The target was an immunity protein from Gammaproteobacteria, or possibly one domain of it, with this sequence: MIDFEGIYKNESVEDVLLHFAPRTPYPNIDRMYVQYNFDVVGKDQLYPALAKLLREGKLVKDDKGHTLKGPNWKAPAFVTEKKYGIE

The starting design was a minibinder of 87 residues: SEKLSEKQAKLLIALFKGQKGPSKKVLAKLLKVLGEAKDIEELRDKLIKLAEELEKDPGVTKDEVMSYKTAVRDFFREIRRIREANQ

Backbone model:
């Protein structure tokens, strides 16, 4: 069972986006922050972090607005270390 | 720091009232914060602190807290969108 609360509370916004933005629509990630780490939402940190990752080529948008892994994408440490129940 | 305008205050009130079953108690607390804050950054800080207060208030349901948080999220997203459109 994946510990979503732990991920959204403990990991950087960029690392959360690197893993989840290619897997789920942005509104789902935003809702998880509203639920588990409202400080991120209240400080409006989510969109600027996404914009930075897009500028750096770590994420890209397709022609339908879906976010995909970019040419400079790397799995964040919490994924490679298999933390929070992530396989 | 950007000064809080009457239009911005009205936007937040409208977003909150548009939620399912807006609480009169939460609305009263929101109006107090709007009257105290002098600029957007002070408002941001106070709105985040109010979310924490509401989570601890036994007279406020979890649904009421989520409605409040959603309105605040929508407010800051719209403020960013307007600012970026004007650049």
């Amino acid at each position: 069972m994946i510990d979503f609360e732990g991920i959204y509370k403990n990991e950087s916004v960029e690392d959360v986006l690197l893993h989840f933005a290619p897997r789920t629509p942005y509104p789902n990630i935003d809702r998880m922050y509203v639920q588990y780490n409202f400080d991120v939402v209240g400080k409006d940190q989510l969109y600027p972090a996404l914009a930075k990752l897009l500028r750096e080529g770590k994420l890209v948008k397709d022609d339908k607005g879906h976010t995909l892994k970019g040419p400079n994408w790397k799995a964040p440490a919490f994924v490679t270390e298999k933390k929070y129940g992530i396989e | 720091s950007e000064k809080l305008s009457e239009k911005q205050a009205k936007l937040l009130i409208a977003l909150f009232k548009g939620q399912k079953g807006p609480s009169k108690k939460v609305l009263a607390k929101l109006l107090k914060v709007l009257g105290e804050a002098k600029d957007i950054e002070e408002l941001r800080d106070k709105l985040i602190k109010l979310a924490e207060e509401l989570e601890k208030d036994p007279g406020v349901t979890k649904d009421e807290v989520m409605s409040y948080k959603t309105a605040v999220r929508d407010f800051f997203r719209e403020i960013r969108r307007i600012r970026e459109a004007n650049q």

The site was a largely helical stretch of the target, where the nonpolar V34, F38 and V41 and the small G42 lay among charged residues such as D30, K43 and D44. The binder met it with R44, I48 and A51 from helix 3 and with M66, K69, V72, R73 and R80 from helix 4. All structures and binding outcomes described here were computed rather than measured. Each design was made from, and compared with, the best sequence up to that point, called the template.

## Design 1: I48W

Predicted binding after I48W was much weaker. In the template, I48 on binder helix 3 rested against target G42 and K43, whereas the tryptophan variant could not be placed reliably on the target at all. Glycine has no side chain and lets a neighbouring helix come very close, so the large indole ring probably did not fit the space that isoleucine occupied. I48 was retained.

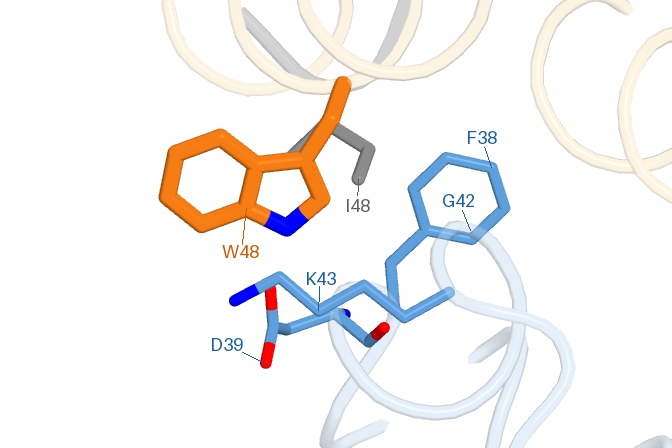
The I48W edit beside target F38, D39, G42 and K43, with the old side chain in gray, the new one in orange and the target's residues in blue. Here and below, any dashes link polar atoms that lie close in one sampled model; the description keeps to bonds found in a majority of the models.

## Design 2: R44E

There was reason to expect that R44E would weaken binding. Binder R44, also on helix 3, had formed a hydrogen bond to the backbone of target G42 and lain against G42 and K43. With glutamate there, no dependable binding arrangement emerged. Glutamate is shorter than arginine and cannot donate that bond, and its charge may have been unwelcome near target D44. The edit was discarded.

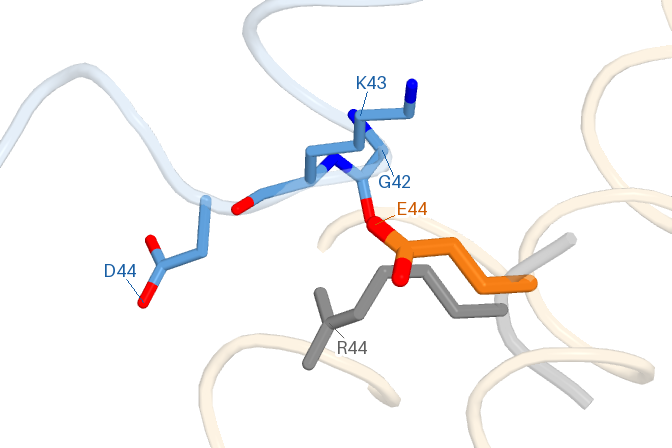
The R44E edit, shown with target G42, K43 and D44.

## Design 3: S23A

For the S23A variant, the predicted affinity held roughly steady. Position 23 lay in a binder loop, and neither serine nor alanine made lasting contact with the target, so the hydroxyl group appeared to matter little. With nothing gained, the template kept its serine.

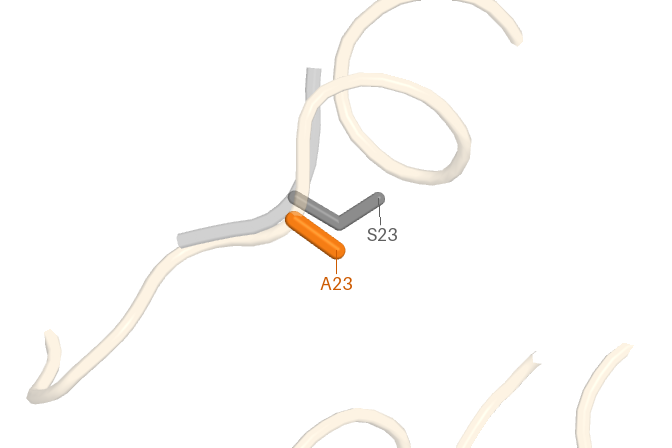
The S23A edit, with no target residue near enough to be drawn.

## Design 4: K69R and R80Y

Modelling suggested that, with K69R and R80Y together, the binder retained about the same affinity. Both edits were on helix 4. R69 kept the lysine's packing against target V34 and F38 and added hydrogen bonds to the backbone of V34 and Q35. Binder R80 had formed a salt bridge with target D44 and leaned on D44 and Y47, but the uncharged tyrosine only grazed G42 and D44.

The binder also shifted on the site. Its M66, F76 and I82 came against target Q35, G42 and D44, respectively, while its R44 lost the hydrogen bond to G42 and the contact with K43, and its R73 stopped packing against D30. Gains and losses may have cancelled, although neither edit was tested alone. Neither was carried forward.

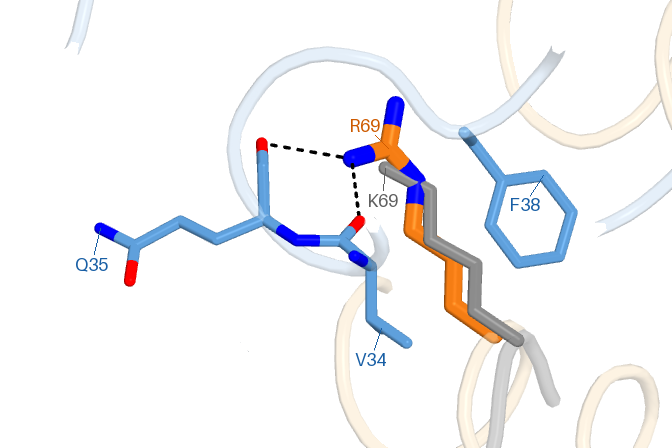
The K69R edit, shown with target V34, Q35 and F38.

## Design 5: R44Y

Weaker binding was computed for R44Y. As with glutamate, the complex could not be modelled with confidence once binder R44, with its contacts to target G42 and K43, was replaced. Tyrosine is neutral, so charge repulsion could not account for both results. More likely, the position suited the long, flexible, positively charged side chain that both edits removed. The arginine stayed.

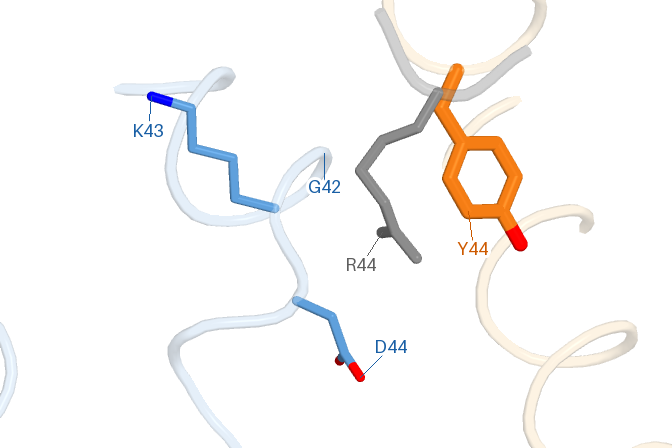
The R44Y edit beside target G42, K43 and D44.

## Design 6: L31A

Binding after L31A was predicted to be about the same. Binder residue 31 belonged to helix 2 and had no persistent contact with the target as either leucine or alanine. Shortening it evidently had little bearing on the modelled interface, and the edit was not adopted.

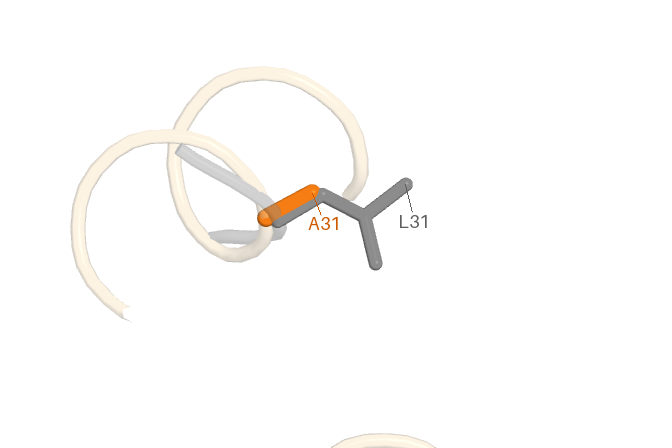
The L31A edit, with no target residue close enough to show.

## Design 7: F76L

F76L was expected to strengthen binding to the target. The phenylalanine on binder helix 4 had only brushed target G42 and D44, whereas leucine settled against G42. A smaller, branched side chain may have fitted the exposed backbone at this glycine better than a rigid ring did.

The gain came even though binder R44 lost its hydrogen bond to target G42, and binder R73 and R80 lost their packing against target D30 and Y47, respectively. That hydrogen bond was therefore unlikely to be the whole reason for favouring arginine at position 44. This design became the template.

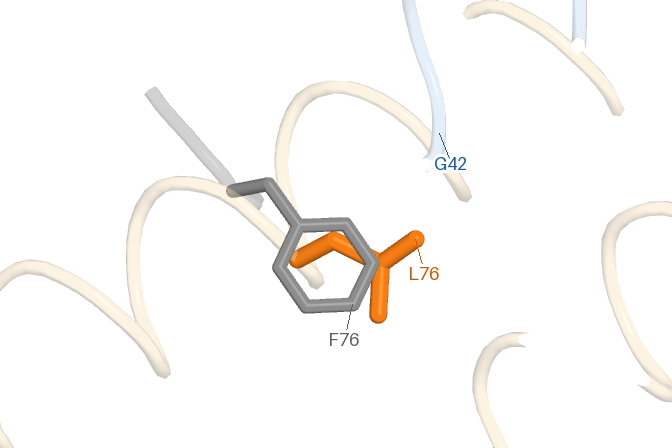
The F76L edit, shown with target G42.

## Design 8: L76D

For the L76D variant, the computed affinity declined sharply. Binder L76 had covered target G42, and with aspartate in its place no reliable bound structure was obtained. A carboxylate is costly to remove from water, and target V41 and G42 offered no countercharge, which could explain the size of the loss. Leucine was kept.

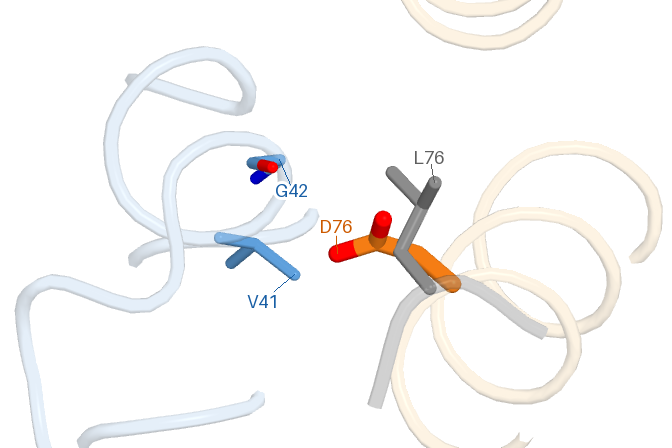
The L76D edit beside target V41 and G42.

## Design 9: E52K and T70F

Modelling suggested that the binder gained affinity upon E52K and T70F. Neither original residue had engaged the target consistently. On helix 3, K52 now formed a salt bridge with target D39, an acid that glutamate would tend to repel. On helix 4, F70 lay against target R31 and V34, where a ring could cover both the valine and the hydrocarbon stem of the arginine.

In addition, binder I48 reached target D39 and binder K69 gained a hydrogen bond to the backbone of target Q35, while binder M66 moved off target V34. Either edit could plausibly have helped, but their contributions could not be separated. Both entered the template, alongside F76L.

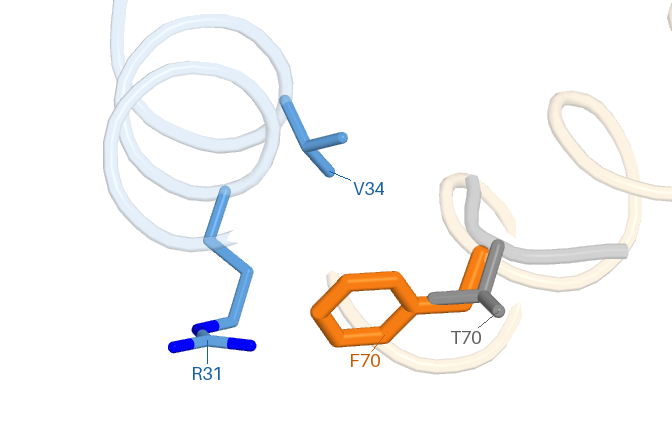
The T70F edit, shown with target R31 and V34.

## Design 10: V65T

The calculation for V65T gave weaker binding. Position 65 on binder helix 4 made no regular contact with the target before or after the edit, but binder K69, one turn away, lost its hydrogen bond to the backbone of target Q35. Threonine replaces one of valine's methyl groups with a hydroxyl, which might have disturbed the packing that held the helix in position. The template was unchanged.

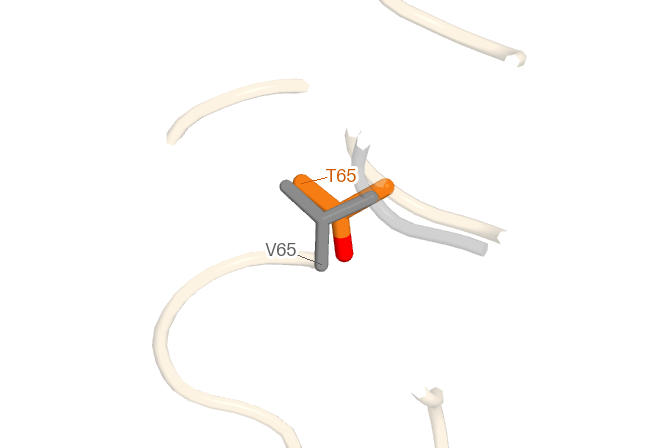
The V65T edit, with no target residue within drawing distance.

## Design 11: A37S

Modelled binding after A37S was weaker. This binder loop residue had no stable contact with the target as alanine or as serine, and no contacts changed elsewhere. The contacts thus left the result unexplained, and alanine was retained.

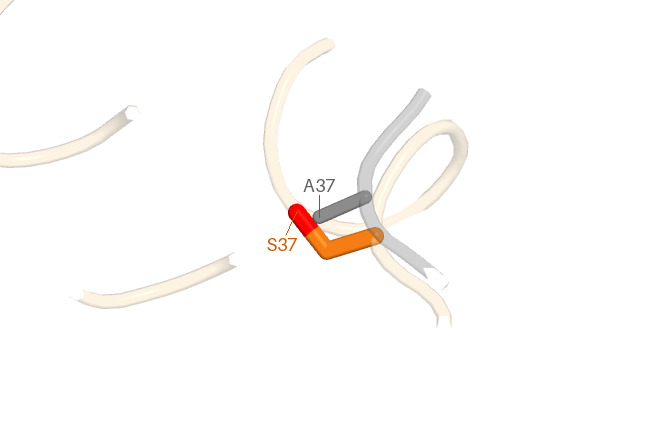
The A37S edit, too far from the target for any of its residues to be drawn.

## Design 12: D45K

There was reason to expect weaker binding from D45K. Neither side chain at this helix 3 position held a contact with the target. Elsewhere, binder R80 regained its packing against target Y47, and binder K69 lost its hydrogen bond to target Q35. Unlike K52, the new lysine found no acidic partner on the target, so any effect of the charge reversal was presumably indirect. The edit was dropped.

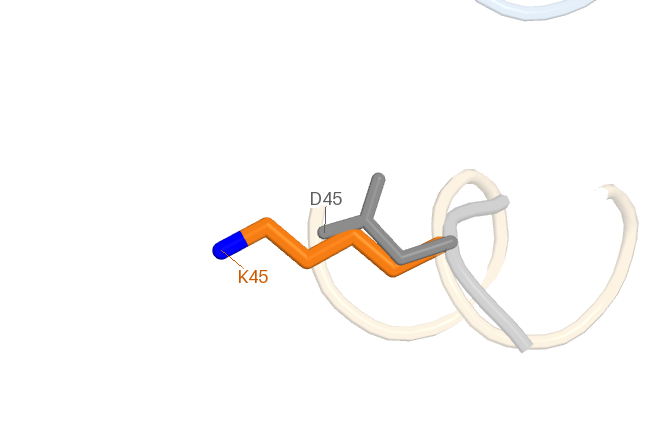
The D45K edit, with no target residue near enough to appear.

## Design 13: M66R and L76K

For the variant carrying M66R and L76K, both on helix 4, the predicted affinity fell steeply. In the template, binder M66 rested on target Q35, a contact that arginine did not maintain. K76 still lay against target G42 and also reached D44, though without a salt bridge. Binder R80 picked up target Y47, but binder I48 lost its contact with D39, and binder K69 lost hydrogen bonds to the backbone of both V34 and Q35.

Taken with L76D, the result was consistent with position 76 tolerating neither charge, although M66R could have caused some or all of this loss. Neither edit was kept.

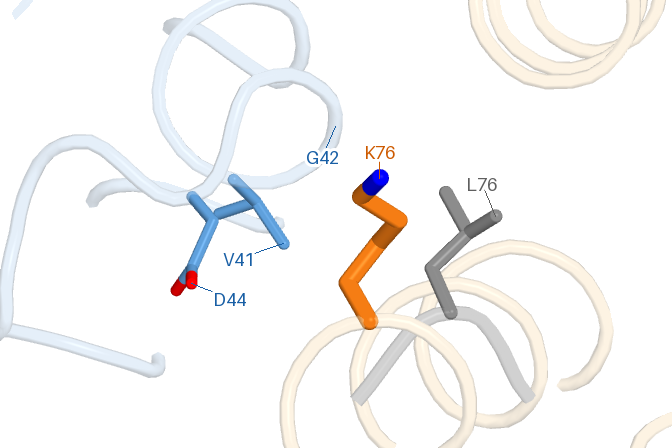
The L76K edit beside target V41, G42 and D44.

## Design 14: R73A

Modelling suggested that, upon R73A, the binder lost a great deal of affinity. R73 on helix 4 had served two purposes, forming a salt bridge with target D30 and lying against target V41. Alanine could do neither and made only glancing contact with F38 and V41. Binder K69 also lost its hydrogen bonds to the backbone of target V34 and Q35, suggesting that the arginine helped to seat this part of the helix. R73 remained in the template.

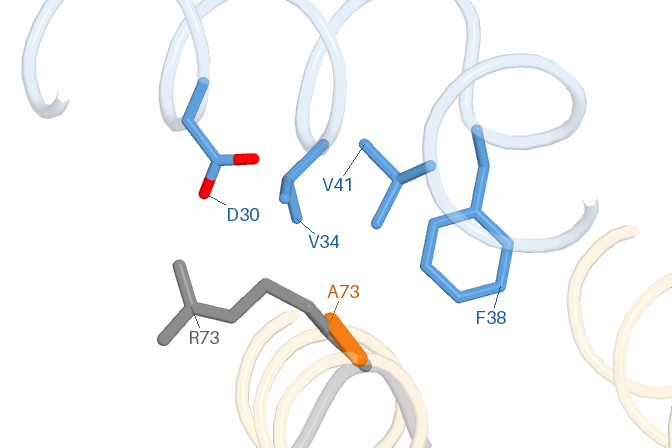
The R73A edit, shown with target D30, V34, F38 and V41.

## Design 15: K62F

Tighter binding was computed for K62F. The lysine on binder helix 4 had made no sustained contact with the target, whereas phenylalanine packed against target Q35, with no other contacts changing. An aromatic ring offers a broad face to the methylene groups and flat amide of glutamine, and it probably extended the interface in this way. The edit was carried into the template.

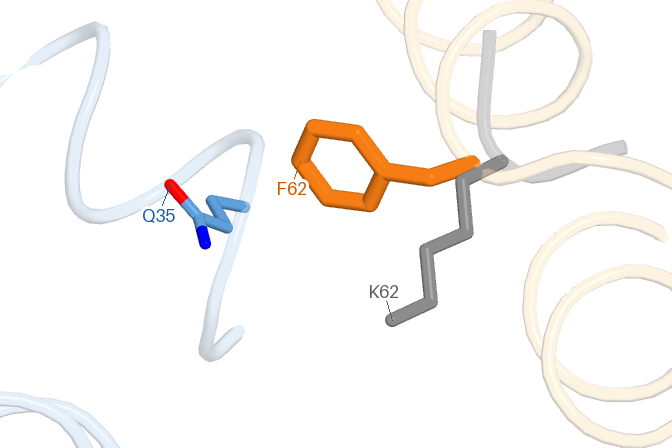
The K62F edit beside target Q35.

## Design 16: F62P

Under F62P, the interface was predicted to become weaker. Proline gave up the contact that binder F62 had made with target Q35, and it can also distort a helix because it lacks a backbone amide hydrogen. Since neither lysine nor proline engaged Q35 and both fared worse than phenylalanine, the missing contact was the simplest explanation. F62 was retained.

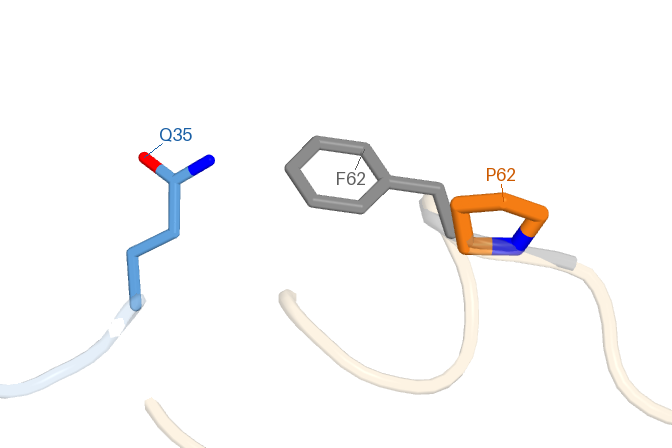
The F62P edit, shown with target Q35.

## The resulting binder and the target's preferences

The best sequence overall was design 15, which combined E52K, K62F, T70F and F76L: SEKLSEKQAKLLIALFKGQKGPSKKVLAKLLKVLGEAKDIEELRDKLIKLAKELEKDPGVTFDEVMSYKFAVRDFLREIRRIREANQ

It was predicted to bind far better than the starting design, and its interface was modelled with confidence.

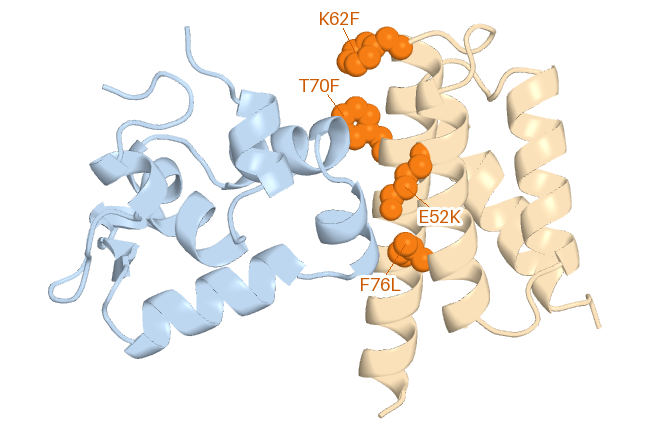
The whole final complex, with the target in pale blue, the binder in pale orange and the side chains that differ from the start as orange spheres.

The predictions favoured two binder helices that fitted closely over the centre of the site. Binder A51 and V72 covered target F38, although neither was varied, and binder I48 and L76 lay over target G42. Medium-sized aliphatic side chains did best at this glycine. Aromatic rings were better placed earlier along helix 4, with F62 against target Q35 and F70 against target R31 and V34.

Around that centre, the predictions favoured long, basic side chains with specific partners. Binder R73 and R77 formed salt bridges with target D30, binder K52 with D39, and binder R80 with D44. Of these, only R73 was tested alone, and K52 and F70 were supported only as a pair. Binder K69 packed against target V34 and F38 while hydrogen bonding to the backbone of V34 and Q35, and arginine was preferred at binder position 44, beside target G42.

The changes to avoid, according to the models, were a bulky ring at binder position 48, an acid or possibly any charge at 76, the loss of arginine at 44 or 73, and proline at 62. Edits at binder positions 37, 45 and 65 also lowered predicted affinity, so a lack of direct contact did not make a residue free to change. Overall, the predictions favoured a compact nonpolar fit over target F38 and G42, aromatic packing near V34 and Q35, and positive charges within reach of D30, D39 and D44.